Side-chain swaps in a nanobody against ubiquitin conjugation factor E4 A

The target is ubiquitin conjugation factor E4 A from Protostomia, possibly a single domain of it: MDPPDEFLDPIMSSLMMDPVVLPSSRITVDRSTIARHLLSDQSDPFNRSPLTMDQVKRDVELKAKIDAWIKEKREEHAAKLSSEEVKSTAD

The starting binder is a nanobody: EVQLVESGGGLVQAGGSLRLSCAASGFTLRPNIVTWYRQAPGKEREWVAAIAFRGKTNYADSVKGRFTISRDNSKNTVYLQMNSLKPEDTAVYYCNVLAWGPASLVGDYWGQGTQVTVSS

Predicted starting complex, target first:
Amino acid sequence: MDPPDEFLDPIMSSLMMDPVVLPSSRITVDRSTIARHLLSDQSDPFNRSPLTMDQVKRDVELKAKIDAWIKEKREEHAAKLSSEEVKSTAD
Amino acid sequence: EVQLVESGGGLVQAGGSLRLSCAASGFTLRPNIVTWYRQAPGKEREWVAAIAFRGKTNYADSVKGRFTISRDNSKNTVYLQMNSLKPEDTAVYYCNVLAWGPASLVGDYWGQGTQVTVSS
């Protein structure tokens, strides 16, 4: 049920739907988190190095891992519902 | 009122250790990121270490392996353990907190600083 820590945005603690790497700190955050931060402070929030939105780079490998984890959990949940449906009708 | 108070600085010989504290009042340190900075005389303020709410840490190369940032949520405090101190670590150390609300950044708080002096 709970995502692995590495899939969570270290700032907002939400699952990263679009993980991006901050070039200076090399920390991955969700794009929505850094986009909101840059409206107020045009710097990397982990080391205050100058940063603009065009400098972030997608973390393709992490995105693939997150997507695979989401798919696995959706399939796991669907299988559980089907099993509970059969068990419920047998009772 | 929101305040950050640094403490634990002092004079120490090279090779020694100090533990800095950054205690928050007026809010919980379940903010997104707590960061330590330092500024030596005549130099620009430089980033030292950061810790996110969930414990993810980041360190400047110059302190990696010697400094450890940690948090104690029960005391609303973040610590910087500084080991193997060198004269170039001499600076005023500041903590900074970016506090996020549901929709936007609600605060960018700085402490007053604590002096660390490392003698050779």

The site on the target is made largely of loops. One runs from L8 to S13 and includes the nonpolar P10, I11 and M12, while another carries P45, F46, N47 and R48. Helices contribute D5, R36, H37 and S40, a strand contributes I27, and loop residues S25 and D41 complete the surface.

All structures and binding outcomes here are computed, and none has been measured. Residues are numbered sequentially along each chain, without an antibody numbering scheme. Each design is made from, and compared with, the parent sequence, meaning the best one so far. The first parent is the starting nanobody, whose position on the target is uncertain.

The first design, A52L in CDR2, is predicted to reduce affinity. Leucine adds a branched, nonpolar chain where there was only a methyl group. Neither version has a dependable placement on the target, so no contact can be blamed.

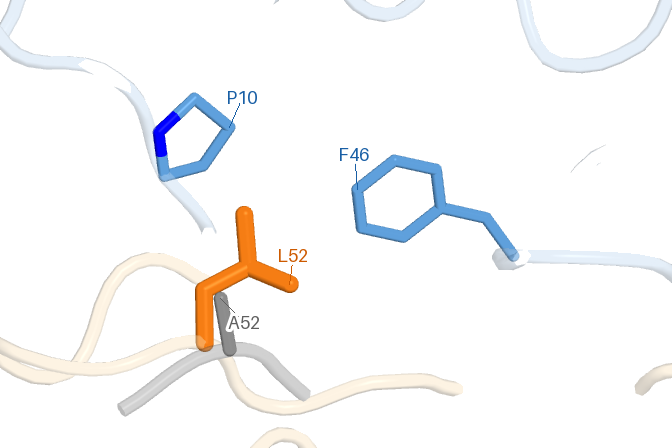
The A52L swap near target P10 and F46, with the old side chain gray, the new one orange and target residues blue, as in every close-up. The close-ups each come from a single predicted structure, whose polar contacts are dashed; only those that persist from model to model count as bonds in the text.

For I33W in CDR1, the computed verdict is an impaired binder. The broad indole ring may need more room than isoleucine's position offers, though the complex is too uncertain to show this.

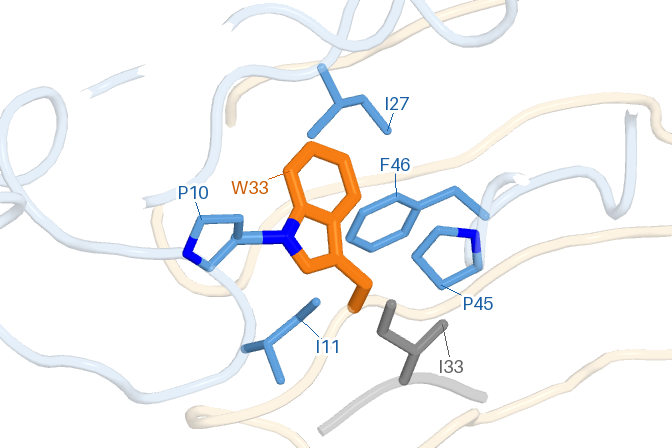
I33W with target P10, I11, I27, P45 and F46.

According to the prediction, I33M also makes the binder worse at holding the target. Methionine is close to isoleucine in size but unbranched and flexible, so excess bulk cannot account for both results at this position. Isoleucine's compact shape may matter, but there are again no reliable contacts to consult.

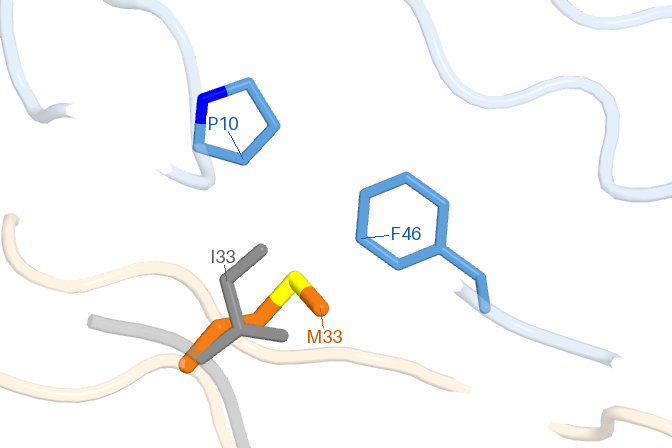
I33M with target P10 and F46, the old binder laid onto the new pose.

With W100Q in CDR3, the modelled association is weaker than in the parent sequence. Glutamine can still donate a hydrogen bond but lacks tryptophan's flat aromatic face. The binding arrangement remains unresolved.

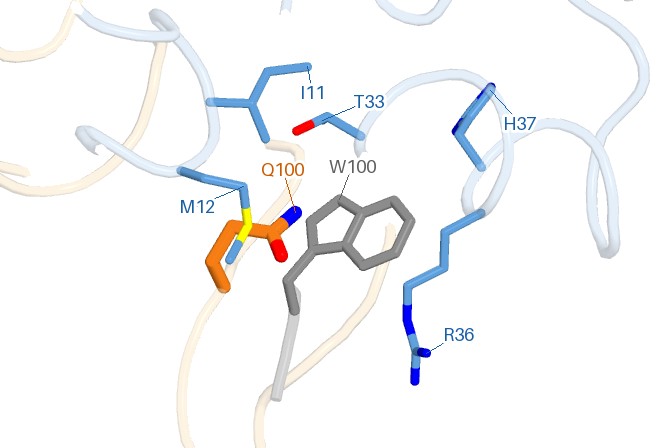
W100Q with target I11, M12, T33, R36 and H37.

A design combining A52M, N58V and W100Q is expected to fall behind the parent sequence. It enlarges position 52, removes a polar amide from CDR2 and repeats the loss of the CDR3 ring. With no settled complex, their effects cannot be separated.

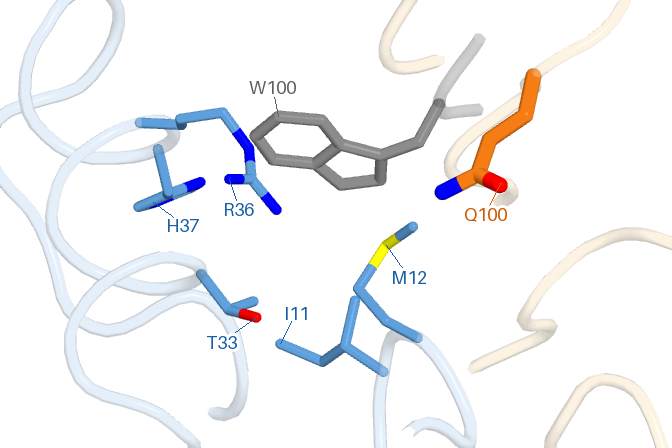
The W100Q swap of this design with target I11, M12, T33, R36 and H37.

Together, I33S, T35G and N58M are predicted to lower affinity. The first two trim CDR1 side chains, and the third replaces an amide with a nonpolar chain. The placement is still undefined and offers no explanation, and the starting nanobody remains the parent.

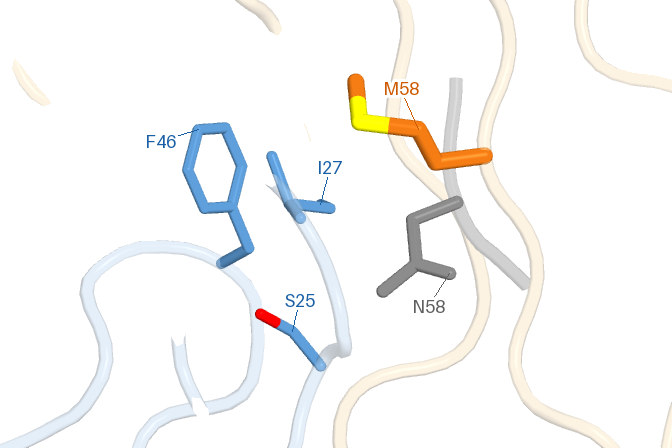
N58M with target S25, I27 and F46.

For R54N in CDR2, the predicted verdict is an improved binder. A defined complex now emerges, in which the binder's N54 rests against target P10 and their backbones share a hydrogen bond. Because that bond uses no side-chain atoms, the likely explanation is indirect: asparagine readily adopts turn conformations and may let CDR2 approach more closely than the long, charged arginine does. R54N enters the parent sequence.

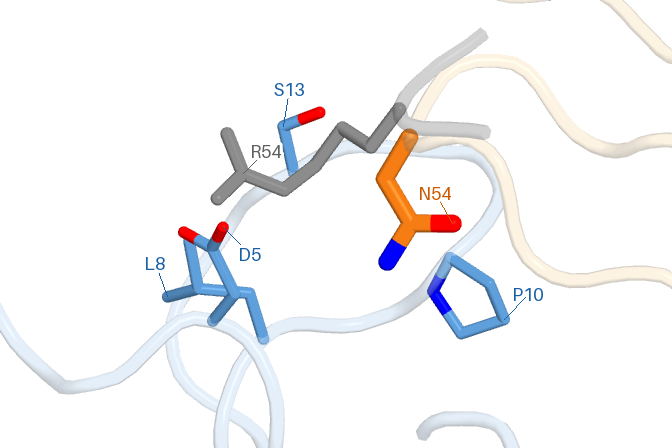
R54N with target D5, L8, P10 and S13.

In the prediction, F53A leaves the binder much worse at holding the target. The parent's F53 also makes a backbone hydrogen bond to target P10, yet with alanine the binder has no dependable placement. Alanine has the same backbone atoms, so the contact alone does not explain the loss. The ring may help to shape the loop.

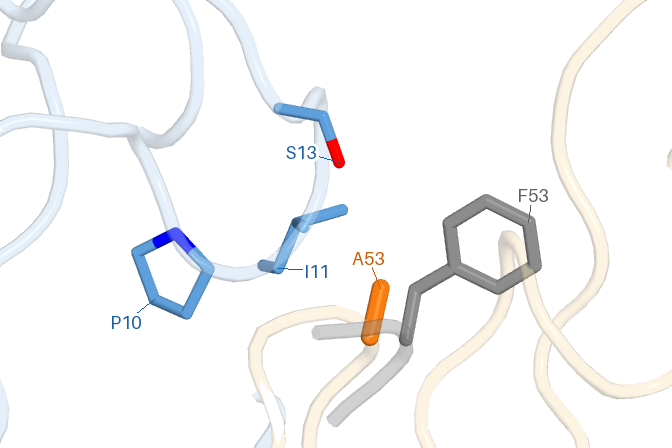
F53A with target P10, I11 and S13, the variant laid onto the earlier design's pose.

With V34G, L98F and W100Y, the computed association is stronger than in the parent sequence. Binder position 34 makes no lasting target contact as either residue. At position 98, leucine lies against target P45, whereas phenylalanine reaches target H37, D41 and R48. At position 100, tyrosine retains tryptophan's contacts with target I11, M12 and H37, including a hydrogen bond to H37, and exchanges P45 for R36. Both CDR3 rings thus engage the target helix, where flat faces can suit histidine and arginine. No swap can be credited individually, and all three are carried forward.

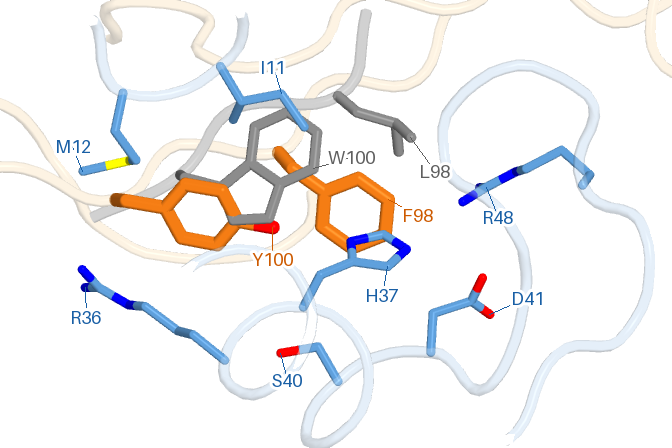
W100Y and L98F with target I11, M12, R36, H37, S40, D41 and R48.

K56Y in CDR2 is expected to finish far behind the parent sequence. Tyrosine touches target I27, just as lysine does, but the binder's N54 loses its backbone hydrogen bond to target P10. A rigid ring may displace the loop where lysine's slender chain can bend to fit. A swap can evidently keep its own contact while costing a neighbor's.

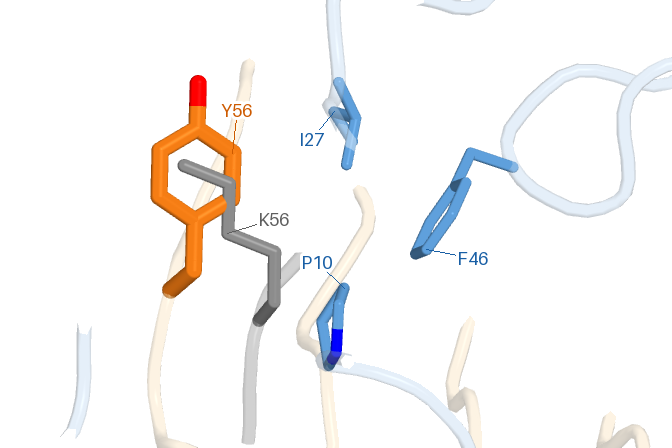
K56Y with target P10, I27 and F46.

Y100V is predicted to reduce affinity sharply. The parent's tyrosine spans target I11, M12, R36 and H37 and hydrogen-bonds to H37, while the valine design has no settled position. Valine is probably too short to bridge loop and helix, and its side chain cannot form the bond.

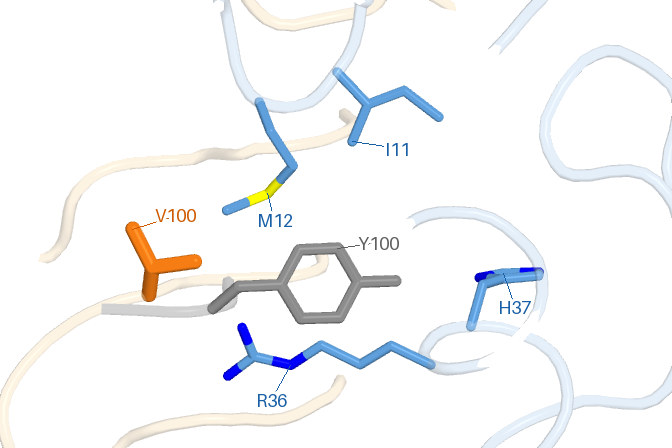
Y100V with target I11, M12, R36 and H37, the variant laid onto the earlier design's pose.

For F53S, the computed verdict is a severely impaired binder. The complex, with its backbone link from binder position 53 to target P10, is no longer well defined. Small residues fare badly here whether polar or nonpolar, which suggests that the ring itself is needed.

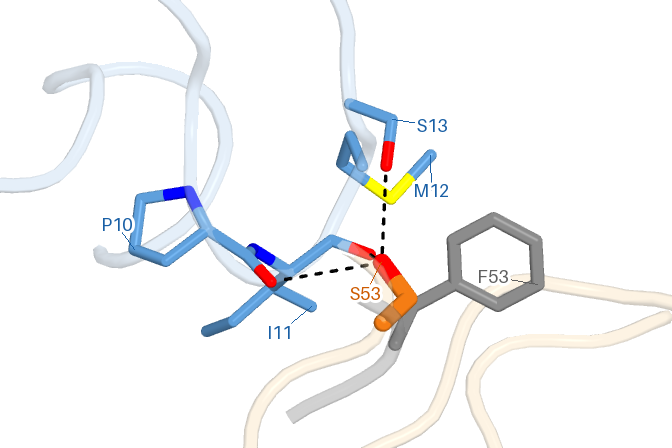
F53S with target P10, I11, M12 and S13.

Y100S is modelled as making the binder far worse at holding the target. Serine keeps a hydroxyl group, but no reliable arrangement replaces tyrosine's contacts. Presumably a hydroxyl is of little use without the ring that provides reach and covers target I11 and M12.

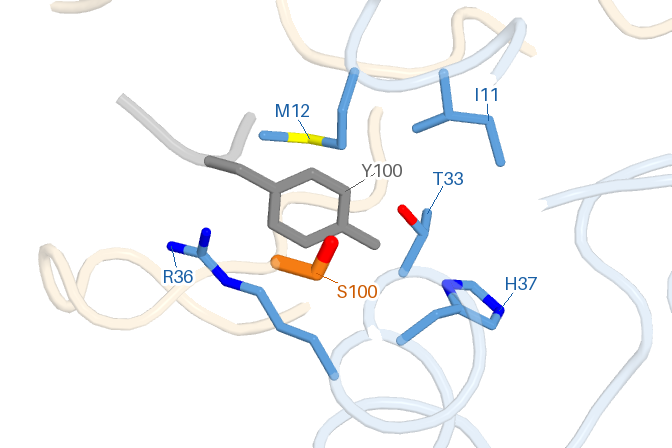
Y100S with target I11, M12, T33, R36 and H37, the variant laid onto the earlier design's pose.

With F53Y, N58W and V106K, the predicted association is much weaker than in the parent sequence. In the parent, F53 bonds to the backbone of target P10, N58 just grazes target S25, and V106 has no persistent contact. The new design cannot be placed with any certainty. The added hydroxyl, bulk or charge could each be responsible, so tyrosine at 53 is not ruled out.

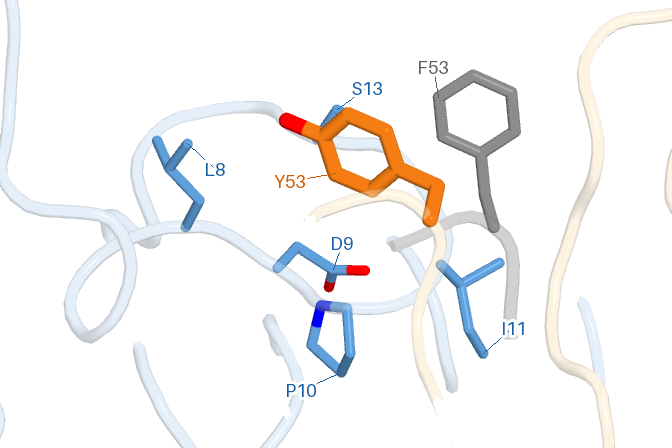
F53Y with target L8, D9, P10, I11 and S13.

The combination of F53Q, F98D and Y100M should, by computation, land far behind the parent sequence. It removes the rings from residues that meet target P10 and the region around H37, and no defined complex remains. Aspartate at 98 would also bring negative charge near target D41, though that effect is not isolated.

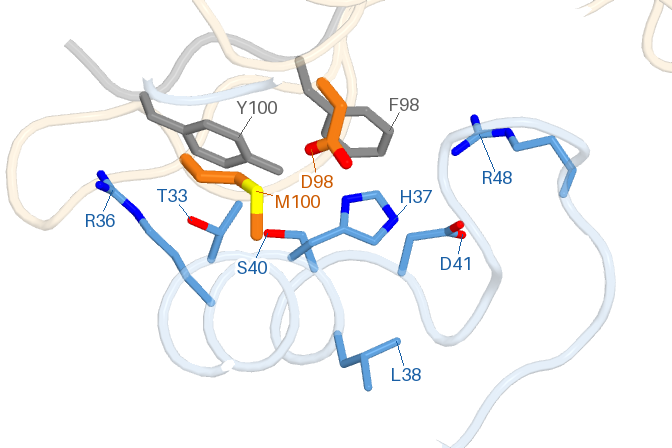
Y100M and F98D with target T33, R36, H37, L38, S40, D41 and R48, the variant laid onto the earlier design's pose.

Y100L brings a large predicted drop in affinity. Leucine offers more nonpolar surface than valine, yet it too leaves the placement unresolved. Tryptophan and tyrosine each combine a ring with a hydrogen bond to target H37. The results with glutamine, valine, serine and leucine suggest that polarity or hydrophobicity alone is insufficient.

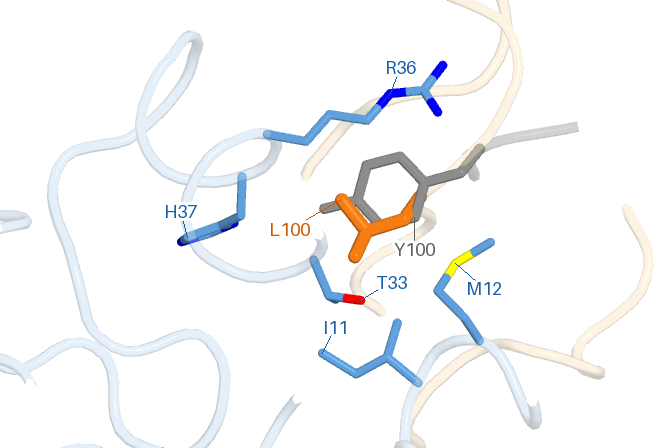
Y100L with target I11, M12, T33, R36 and H37.

For A52G, the computed verdict is an improved binder. Alanine sits against target P10 and F46, whereas glycine only brushes them. Elsewhere, the binder's F98 gains target S40, and both F98 and the binder's Y37 lose contact with target R48. Removing the methyl group may let the surfaces settle together, consistent with the earlier setback from leucine here. A52G joins the parent sequence.

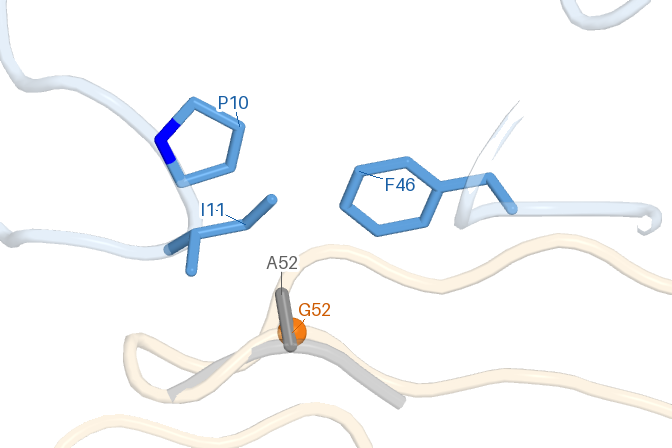
A52G with target P10, I11 and F46.

According to the prediction, N58D, F98L and G101N together make the binder much worse at holding the target. In the current parent, N58 lies against target I27 and F46 and hydrogen-bonds to the F46 backbone. Aspartate, which lacks the amide's donor group, touches target S25 instead. Leucine at 98 contacts target P45 and R48 in place of H37, S40 and D41, while position 101 trades a glancing contact with target R36 for one with M12. The binder's W47 gains a hydrogen bond to the target F46 backbone, but its K56 loses contact with that residue. The interface appears to shift, and no single swap can be held responsible.

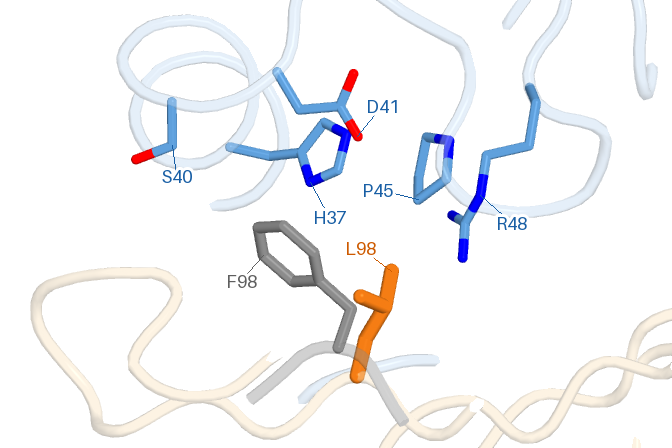
F98L with target H37, S40, D41, P45 and R48.

The best design overall carries V34G, A52G, R54N, L98F and W100Y. It has a well-defined modelled interface and is predicted to bind far better than the starting nanobody.

Its sequence is: EVQLVESGGGLVQAGGSLRLSCAASGFTLRPNIGTWYRQAPGKEREWVAAIGFNGKTNYADSVKGRFTISRDNSKNTVYLQMNSLKPEDTAVYYCNVFAYGPASLVGDYWGQGTQVTVSS

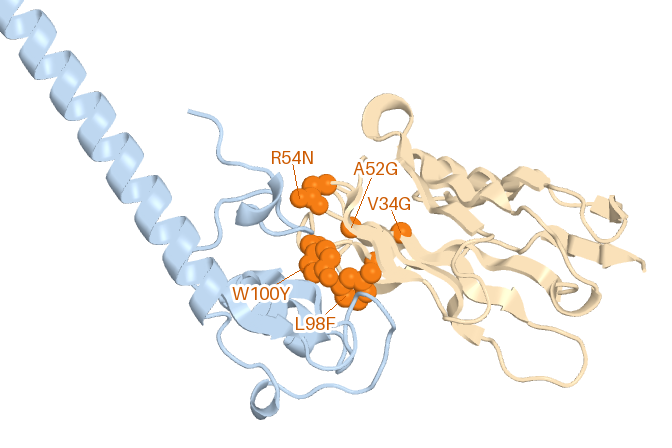
The whole final complex, with the target pale blue, the binder pale orange and side chains that differ from the start shown as orange spheres.

For this target, the predictions favor a close-fitting CDR2 against the nonpolar patch of P10, I11, I27 and F46. In the binder, that means glycine at 52, phenylalanine at 53 against target I11, and asparagine at 54, with the backbones of 53 and 54 bonded to target P10. The binder's flexible K56 lies along the patch, and its N58 bonds to the target F46 backbone. Binder residues P31, I33, W47 and A50 add nonpolar cover over target I11, M12, P45 and F46.

In CDR3, the predictions favor an aromatic hydrogen-bond donor at 100, where tyrosine joins target I11 and M12 to R36 and H37. Phenylalanine at 98 lies beside target H37, S40 and D41, though its contribution is never isolated. Target R48 takes a hydrogen bond from the binder's N96 side of the interface and forms a salt bridge with its D108, which also sits near the like charge of target D41. The choices that fare poorly in the predictions are a bulky residue at 52, a small one at 53, arginine at 54, tyrosine at 56, tryptophan or methionine at 33, and any of the nonaromatic residues tried at 100.